Client: My target is a helix-turn-helix transcriptional regulator from Pseudomonadota. Its site mixes aromatic and aliphatic side chains with charges of both signs. How does a minibinder cover the greasy parts while satisfying the polar ones?

The target sequence is: MTTTHFDQLQIAERWGLSPKTLERWRVIGTGPKYIRLPGKVIYRLCDIEAYENECLVSSTAEFRKHTKPSDQPVTTGQS

The starting binder, of 85 residues, is: PPKLSEEELKKIVGRFPFRVMVLKADPIKAIKALREKYPENFPQIFKYMVENIVEPLLKEEDLSEYEKRVLRILYAYYEKYIKNQ

Predicted starting complex, target first:
Amino acid sequence: MTTTHFDQLQIAERWGLSPKTLERWRVIGTGPKYIRLPGKVIYRLCDIEAYENECLVSSTAEFRKHTKPSDQPVTTGQS
Amino acid sequence: PPKLSEEELKKIVGRFPFRVMVLKADPIKAIKALREKYPENFPQIFKYMVENIVEPLLKEEDLSEYEKRVLRILYAYYEKYIKNQ
């Protein structure tokens, strides 16, 4: 049996965080996607894994570069 | 300089705490990397993170000791270098 949905406590344990941290992320509109049910929040495995991958990929220079347009100094391959 | 969009700001503000709290990146190195990537918007980004994540969480008593330590480092940096600018 494969678990595909998690409650908040399970995600908090997965990431070593307090549920309060997850709640804070939901309040500001960041963190993994979630499903709001009456009295609880559910996370889908696919959305948790997507968030993990997004944060891992973003840990490279690509996430750090906001002002690196590729079109200024090198004209070949530039628009 | 142009301000970051709300979508970009929320993304950065979510990814940064994830990296330091979940992926265990060194908080000081992570701050420096963020500042290098957004040299003109860094105060806006960091202030937003502190006001919306760090300060509210520092009021909670049931955080792990690691979470508390990271949050206090972020708040100390904010207080020393950002708050009065």
């Amino acid at each position: 049996m494969t678990t595909t949905h998690f409650d908040q406590l399970q995600i908090a344990e997965r990431w070593g965080l307090s549920p309060k941290t997850l709640e804070r992320w939901r309040v500001i509109g960041t963190g993994p996607k979630y499903i709001r049910l009456p009295g609880k929040v559910i996370y889908r495995l696919c959305d948790i894994e997507a968030y993990e991958n997004e944060c891992l990929v973003s840990s490279t220079a690509e996430f750090r570069k906001h002002t690196k347009p590729s079109d200024q100094p090198v004209t070949t391959g530039q628009s | 300089p142009p301000k970051l969009s709300e979508e970009e700001l929320k993304k950065i503000v979510g990814r940064f705490p994830f990296r330091v709290m979940v992926l265990k990146a060194d908080p000081i190195k992570a701050i420096k990397a963020l500042r290098e990537k957004y040299p003109e918007n860094f105060p806006q980004i960091f202030k937003y993170m502190v006001e919306n994540i760090v300060e509210p969480l520092l009021k909670e008593e049931d955080l792990s000791e690691y979470e508390k330590r990271v949050l206090r480092i972020l708040y100390a940096y904010y207080e020393k270098y950002i708050k009065n600018q």

Consultant: We can compare each variant with the best design so far. All structures and outcomes here are a model's predictions, with no laboratory measurement behind them.

Client: What about p.Val22Ile/p.Asn52Lys? Binder Val22, in helix 1, rests against target Trp15 and Leu17, and Asn52, in helix 3, against target Ile28.

Consultant: That is a far poorer predicted binder. Both positions keep their partners, but the pose shifts and binder Phe18 loses target Trp25. Either swap could be responsible.

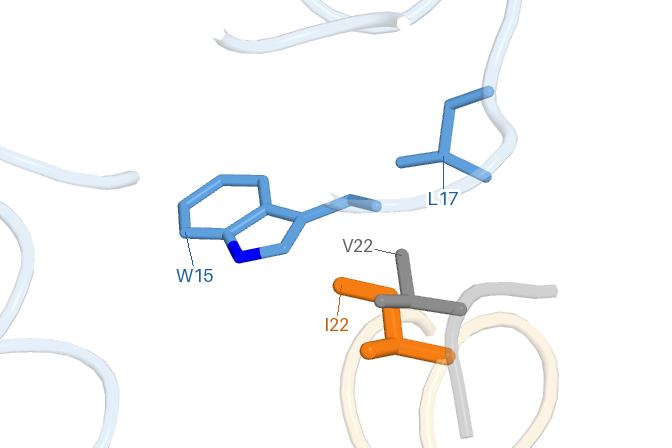
Swap p.Val22Ile beside target Trp15 and Leu17, with the old side chain gray, the new one orange and target residues blue. Here and below, any dashes link polar atoms that lie close in one sampled model; some don't hold up in repeat predictions, and the text doesn't count them.

Client: And p.Leu57Gln? This helix 3 leucine lies against target Lys20, Thr21 and Arg24.

Consultant: It is a poorer predicted binder. Glutamine hydrogen-bonds to Thr21 and keeps Arg24 but loses Lys20, while binder Ile53 loses Arg24. Leucine probably suits the carbon-rich portions of these polar side chains better.

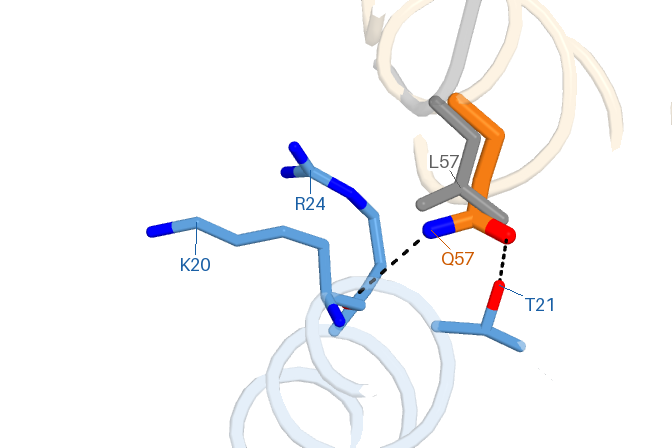
Swap p.Leu57Gln with target Lys20, Thr21 and Arg24.

Client: Take p.Arg15Lys/p.Glu60Asn. Binder Arg15, in helix 1, forms a salt bridge with target Glu54 and touches Cys55; the binder's loop residue Glu60 meets target Lys20.

Consultant: This gives a much poorer predicted binder, with no reliable placement. Disturbed charge pairing is plausible, but the swaps cannot be judged separately.

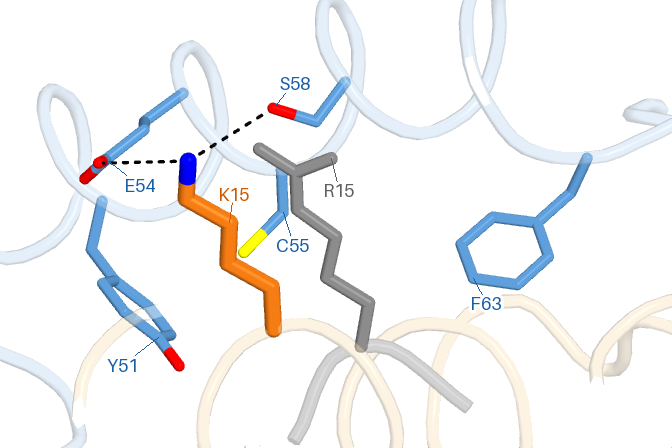
Swap p.Arg15Lys near target Tyr51, Glu54, Cys55, Ser58 and Phe63.

Client: What does p.Val22Leu do alone, at the valine touching target Trp15 and Leu17?

Consultant: It makes a far poorer predicted binder, whose docking is uncertain. Both larger replacements appear in poorer variants, suggesting room for little more than valine.

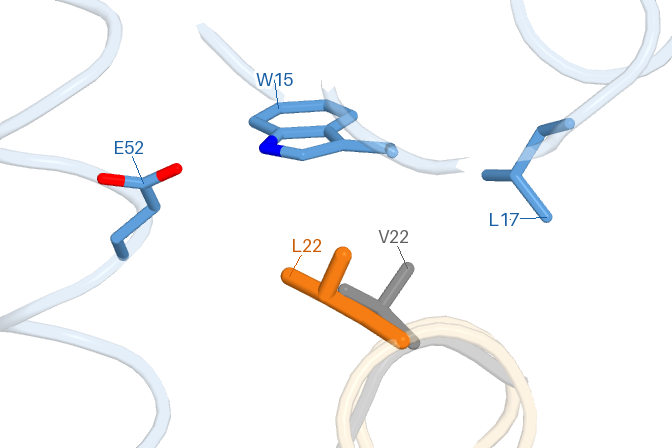
Swap p.Val22Leu beside target Trp15, Leu17 and Glu52.

Client: In helix 2, binder Lys37 hydrogen-bonds to the backbone of target Glu62 and touches His66. How does p.Lys37Thr fare?

Consultant: The variant is a poorer predicted binder. The pose moves, and threonine touches target Phe63 instead, probably being too short for lysine's contacts.

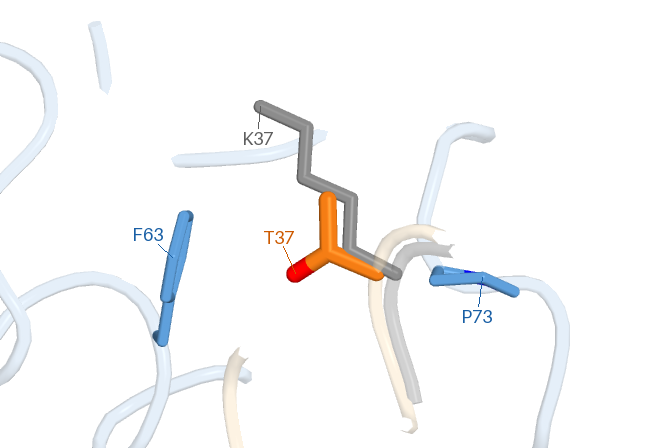
Swap p.Lys37Thr with target Phe63 and Pro73, the old binder laid onto the new pose.

Client: Consider p.Arg15Pro/p.Ile53Ala. The arginine pairs with target Glu54, and the helix 3 isoleucine covers target Arg24 and Ile28.

Consultant: Together they yield a far poorer predicted binder that cannot be placed confidently. Proline may disrupt helix 1, and alanine offers less nonpolar surface; either could matter.

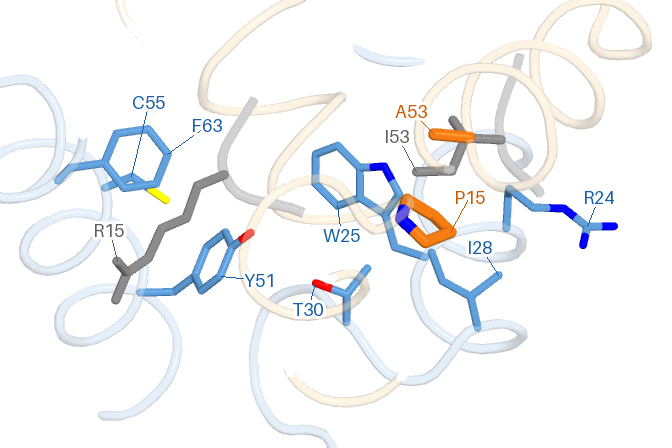
Variant p.Arg15Pro/p.Ile53Ala laid onto the earlier pose, with target residues including Arg24, Ile28, Tyr51 and Cys55.

Client: What about p.Pro56Trp, where the helix 3 proline sits against target Arg24?

Consultant: It is a much poorer predicted binder. No dependable pose emerges, perhaps because the bulky indole cannot fit where proline does.

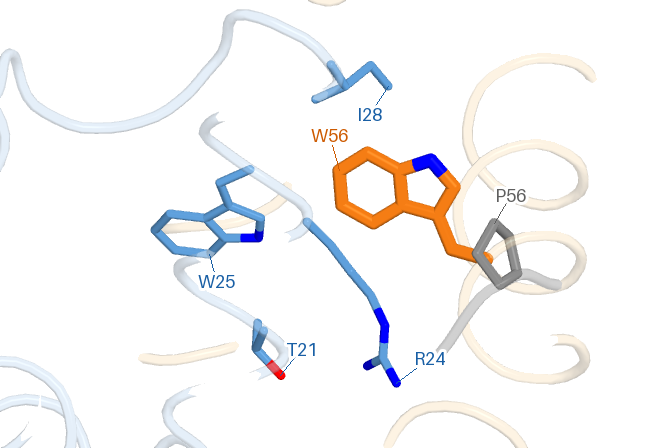
Swap p.Pro56Trp with target Thr21, Arg24, Trp25 and Ile28.

Client: And p.Arg15Lys/p.Leu57Lys? The arginine contacts target Glu54 and Cys55, the leucine target Lys20, Thr21 and Arg24.

Consultant: A far poorer predicted binder results, without a trustworthy pose. Binder Lys57 might be repelled by the two basic target residues, though its effect is not isolated.

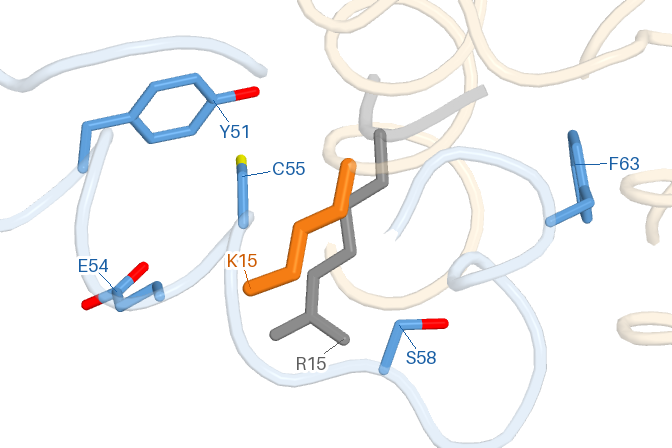
Swap p.Arg15Lys alongside target Tyr51, Glu54, Cys55, Ser58 and Phe63.

Client: How about p.Glu60Lys, at the loop glutamate touching target Lys20?

Consultant: That is a far poorer predicted binder, and its placement is unresolved. The charge reversal probably turns attraction to Lys20 into repulsion.

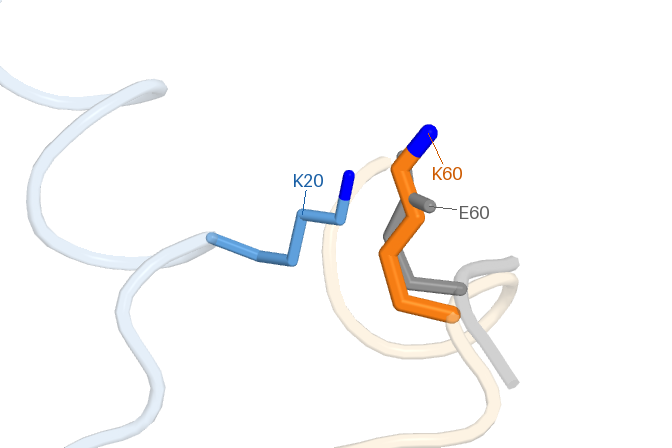
Swap p.Glu60Lys beside target Lys20.

Client: Next is p.Gly14Phe/p.Pro56Glu. The helix 1 glycine hydrogen-bonds through its backbone to target Tyr51, and the proline meets target Arg24.

Consultant: The pair makes a much poorer predicted binder. Phenylalanine touches target Thr30, Tyr51 and Glu54, with its backbone bond now going to Thr30, while glutamate only grazes target Arg24 and Ile28. The pose shifts, and binder Asn52, Ile53 and Leu57 each lose a partner, so looser helix 3 packing may be the cost.

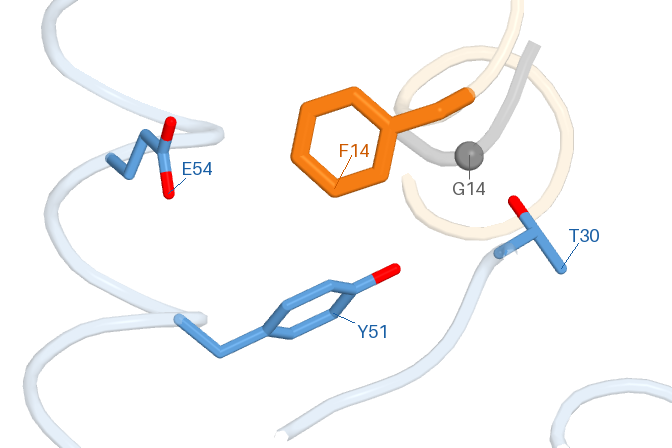
Swap p.Gly14Phe with target Thr30, Tyr51 and Glu54.

Client: The binder's loop residue Ser64 just brushes target Gly16. What happens with p.Ser64Lys?

Consultant: It is a better predicted binder and becomes the best design so far. Lysine lies against target Gly16 and Leu17, probably helped by its longer reach. The pose also shifts: binder Tyr48 gains target Ile28 as binder Ile53 loses it, and binder Arg19 leaves target Ser59.

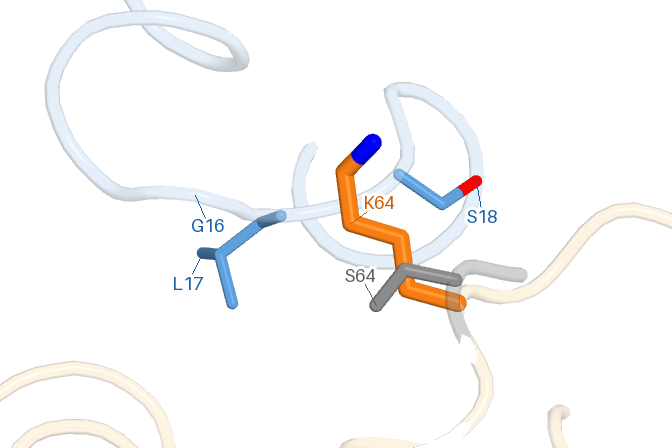
Swap p.Ser64Lys beside target Gly16, Leu17 and Ser18.

Client: Keeping Lys64, what about p.Glu67Arg? This helix 4 glutamate touches target Leu17 and hydrogen-bonds to target Thr21 and the Ser18 backbone.

Consultant: The result is a far poorer predicted binder with no convincing pose. Glutamate's carboxylate accepts hydrogen bonds whereas arginine's side chain donates them, so it likely cannot fill the same role.

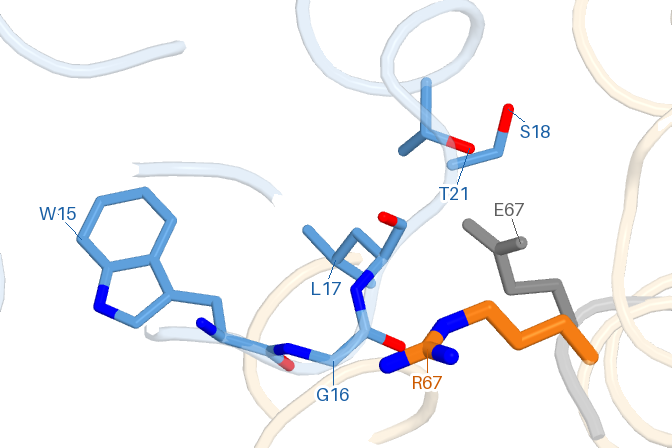
Variant p.Glu67Arg laid onto the earlier pose, with target Trp15, Gly16, Leu17, Ser18 and Thr21.

Client: And p.Asn52Phe/p.Lys64Tyr? The asparagine touches target Ile28 and now bonds through its backbone to target Arg24; the lysine contacts target Gly16 and Leu17.

Consultant: This one is a poorer predicted binder. Those contacts survive, tyrosine adds target Ser18, and binder Glu67 gains a hydrogen bond to that serine. The contacts don't explain the decline.

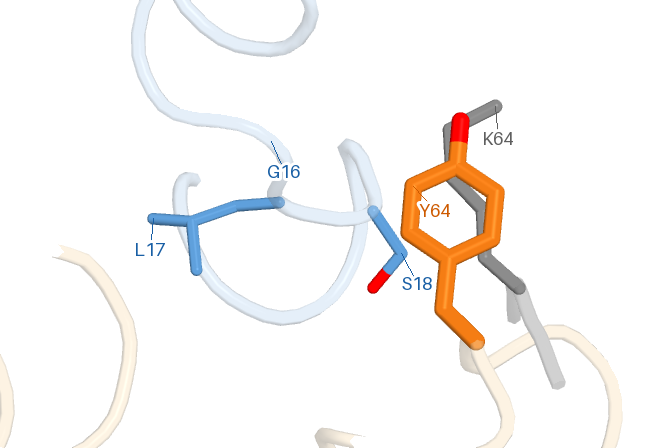
Swap p.Lys64Tyr with target Gly16, Leu17 and Ser18.

Client: Consider p.Phe18Val/p.Glu60Asp. The helix 1 phenylalanine nestles among target Trp15, Trp25, Tyr51, Glu52 and Cys55, and the glutamate meets target Lys20.

Consultant: It is a much poorer predicted binder, lacking a reliable pose. Valine may underfill the aromatic hollow, and aspartate keeps the charge with less reach, but their shares are unknown.

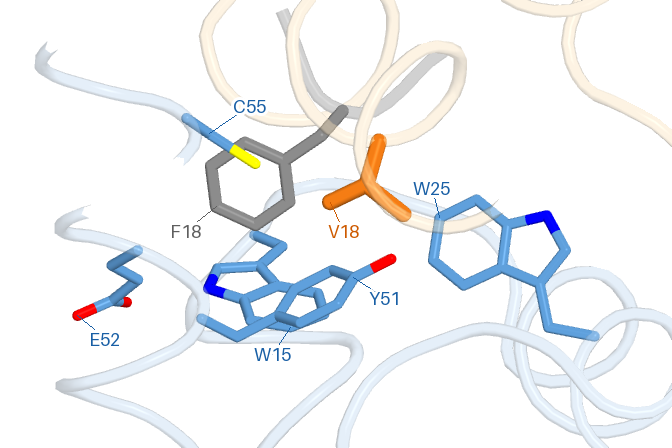
Swap p.Phe18Val among target Trp15, Trp25, Tyr51, Glu52 and Cys55.

Client: What of p.Glu60Trp, at that same contact with target Lys20?

Consultant: Tryptophan gives a far poorer predicted binder. It still touches Lys20, but binder Lys10 loses its packing against target Thr30, and binder Tyr48 and Asn52 leave target Ile28, although binder Ile53 regains it. Contact alone apparently cannot replace glutamate's charge.

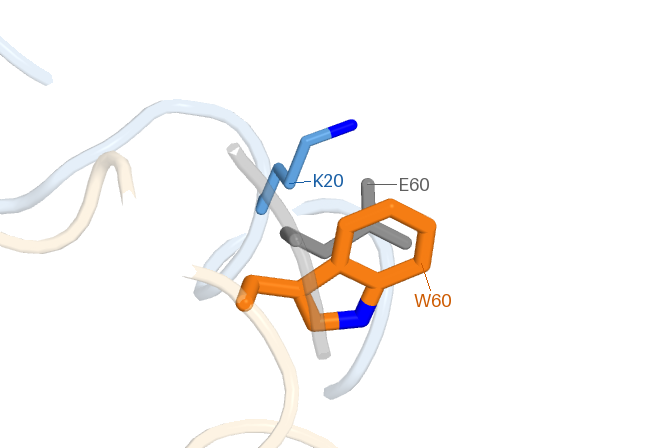
Swap p.Glu60Trp beside target Lys20.

Client: Binder Val13, in helix 1, scarcely reaches target Thr30. How does p.Val13Glu do?

Consultant: It is a far poorer predicted binder, with uncertain docking. So faint a contact explains little, though a charge may be costly this near the interface.

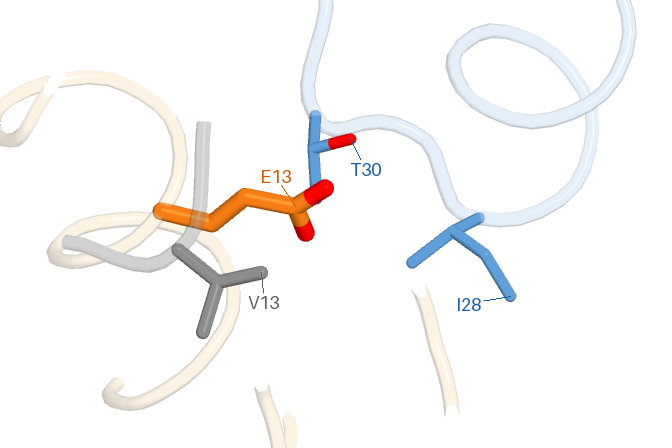
Variant p.Val13Glu laid onto the earlier pose, with target Ile28 and Thr30.

Client: And p.Pro17Gln/p.Arg19His, both in helix 1? The proline rests on target Trp25, while the arginine now only skims target Cys55 and Ser58.

Consultant: That is a far better predicted binder, and both swaps are kept. Glutamine retains Trp25. Histidine hydrogen-bonds to target Ser59 and the Cys55 backbone and lies against target Phe63, while binder Glu67 gains a bond to target Ser18. Histidine's compact polar ring may fit better, and removing proline may relax the helix, but neither swap can take sole credit.

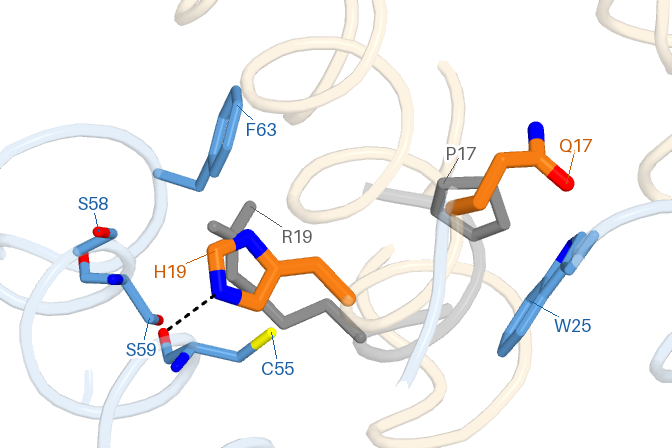
Swaps p.Pro17Gln/p.Arg19His with target Trp25, Cys55, Ser58, Ser59 and Phe63.

Client: Which design is best overall?

Consultant: The one carrying p.Pro17Gln/p.Arg19His/p.Ser64Lys, a far better predicted binder than the start, with a confidently modelled interface.

Its sequence is: PPKLSEEELKKIVGRFQFHVMVLKADPIKAIKALREKYPENFPQIFKYMVENIVEPLLKEEDLKEYEKRVLRILYAYYEKYIKNQ

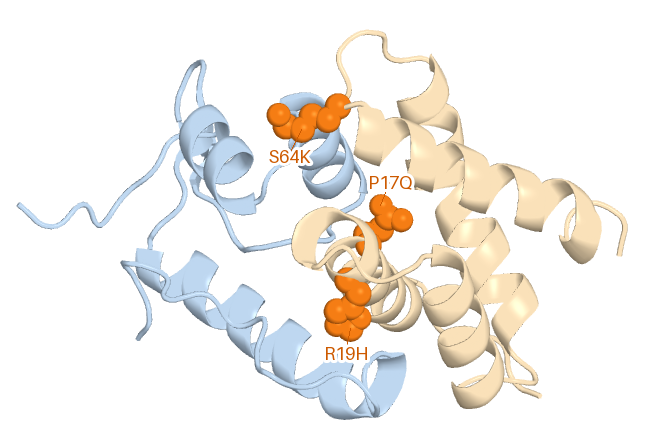
The whole final complex, with the target pale blue, the binder pale orange and side chains differing from the start as orange spheres.

Client: So what does this target want from a binder?

Consultant: The predictions favor close nonpolar packing bordered by well-placed polar groups. In binder helix 1, that means aromatic Phe18 against target Trp15 and Tyr51, small Val22 against target Trp15 and Leu17, and Gln17 together with His19, whose ring both packs and hydrogen-bonds. In helix 3, nonpolar Ile53, Pro56 and Leu57 cover the target stretch from Lys20 to Ile28. Support for Phe18 and Ile53 rests on contacts and paired swaps only.

Around that core, the predictions favor long lysines at binder positions 37 and 64, Glu60 facing target Lys20, and Glu67 accepting hydrogen bonds from target Ser18 and Thr21. They disfavor extra bulk at binder positions 22 and 56, polar replacements at 57, glutamate at 13, and charge reversal at 60 or 67. Every variant replacing binder Arg15 also fares poorly, though always alongside another swap.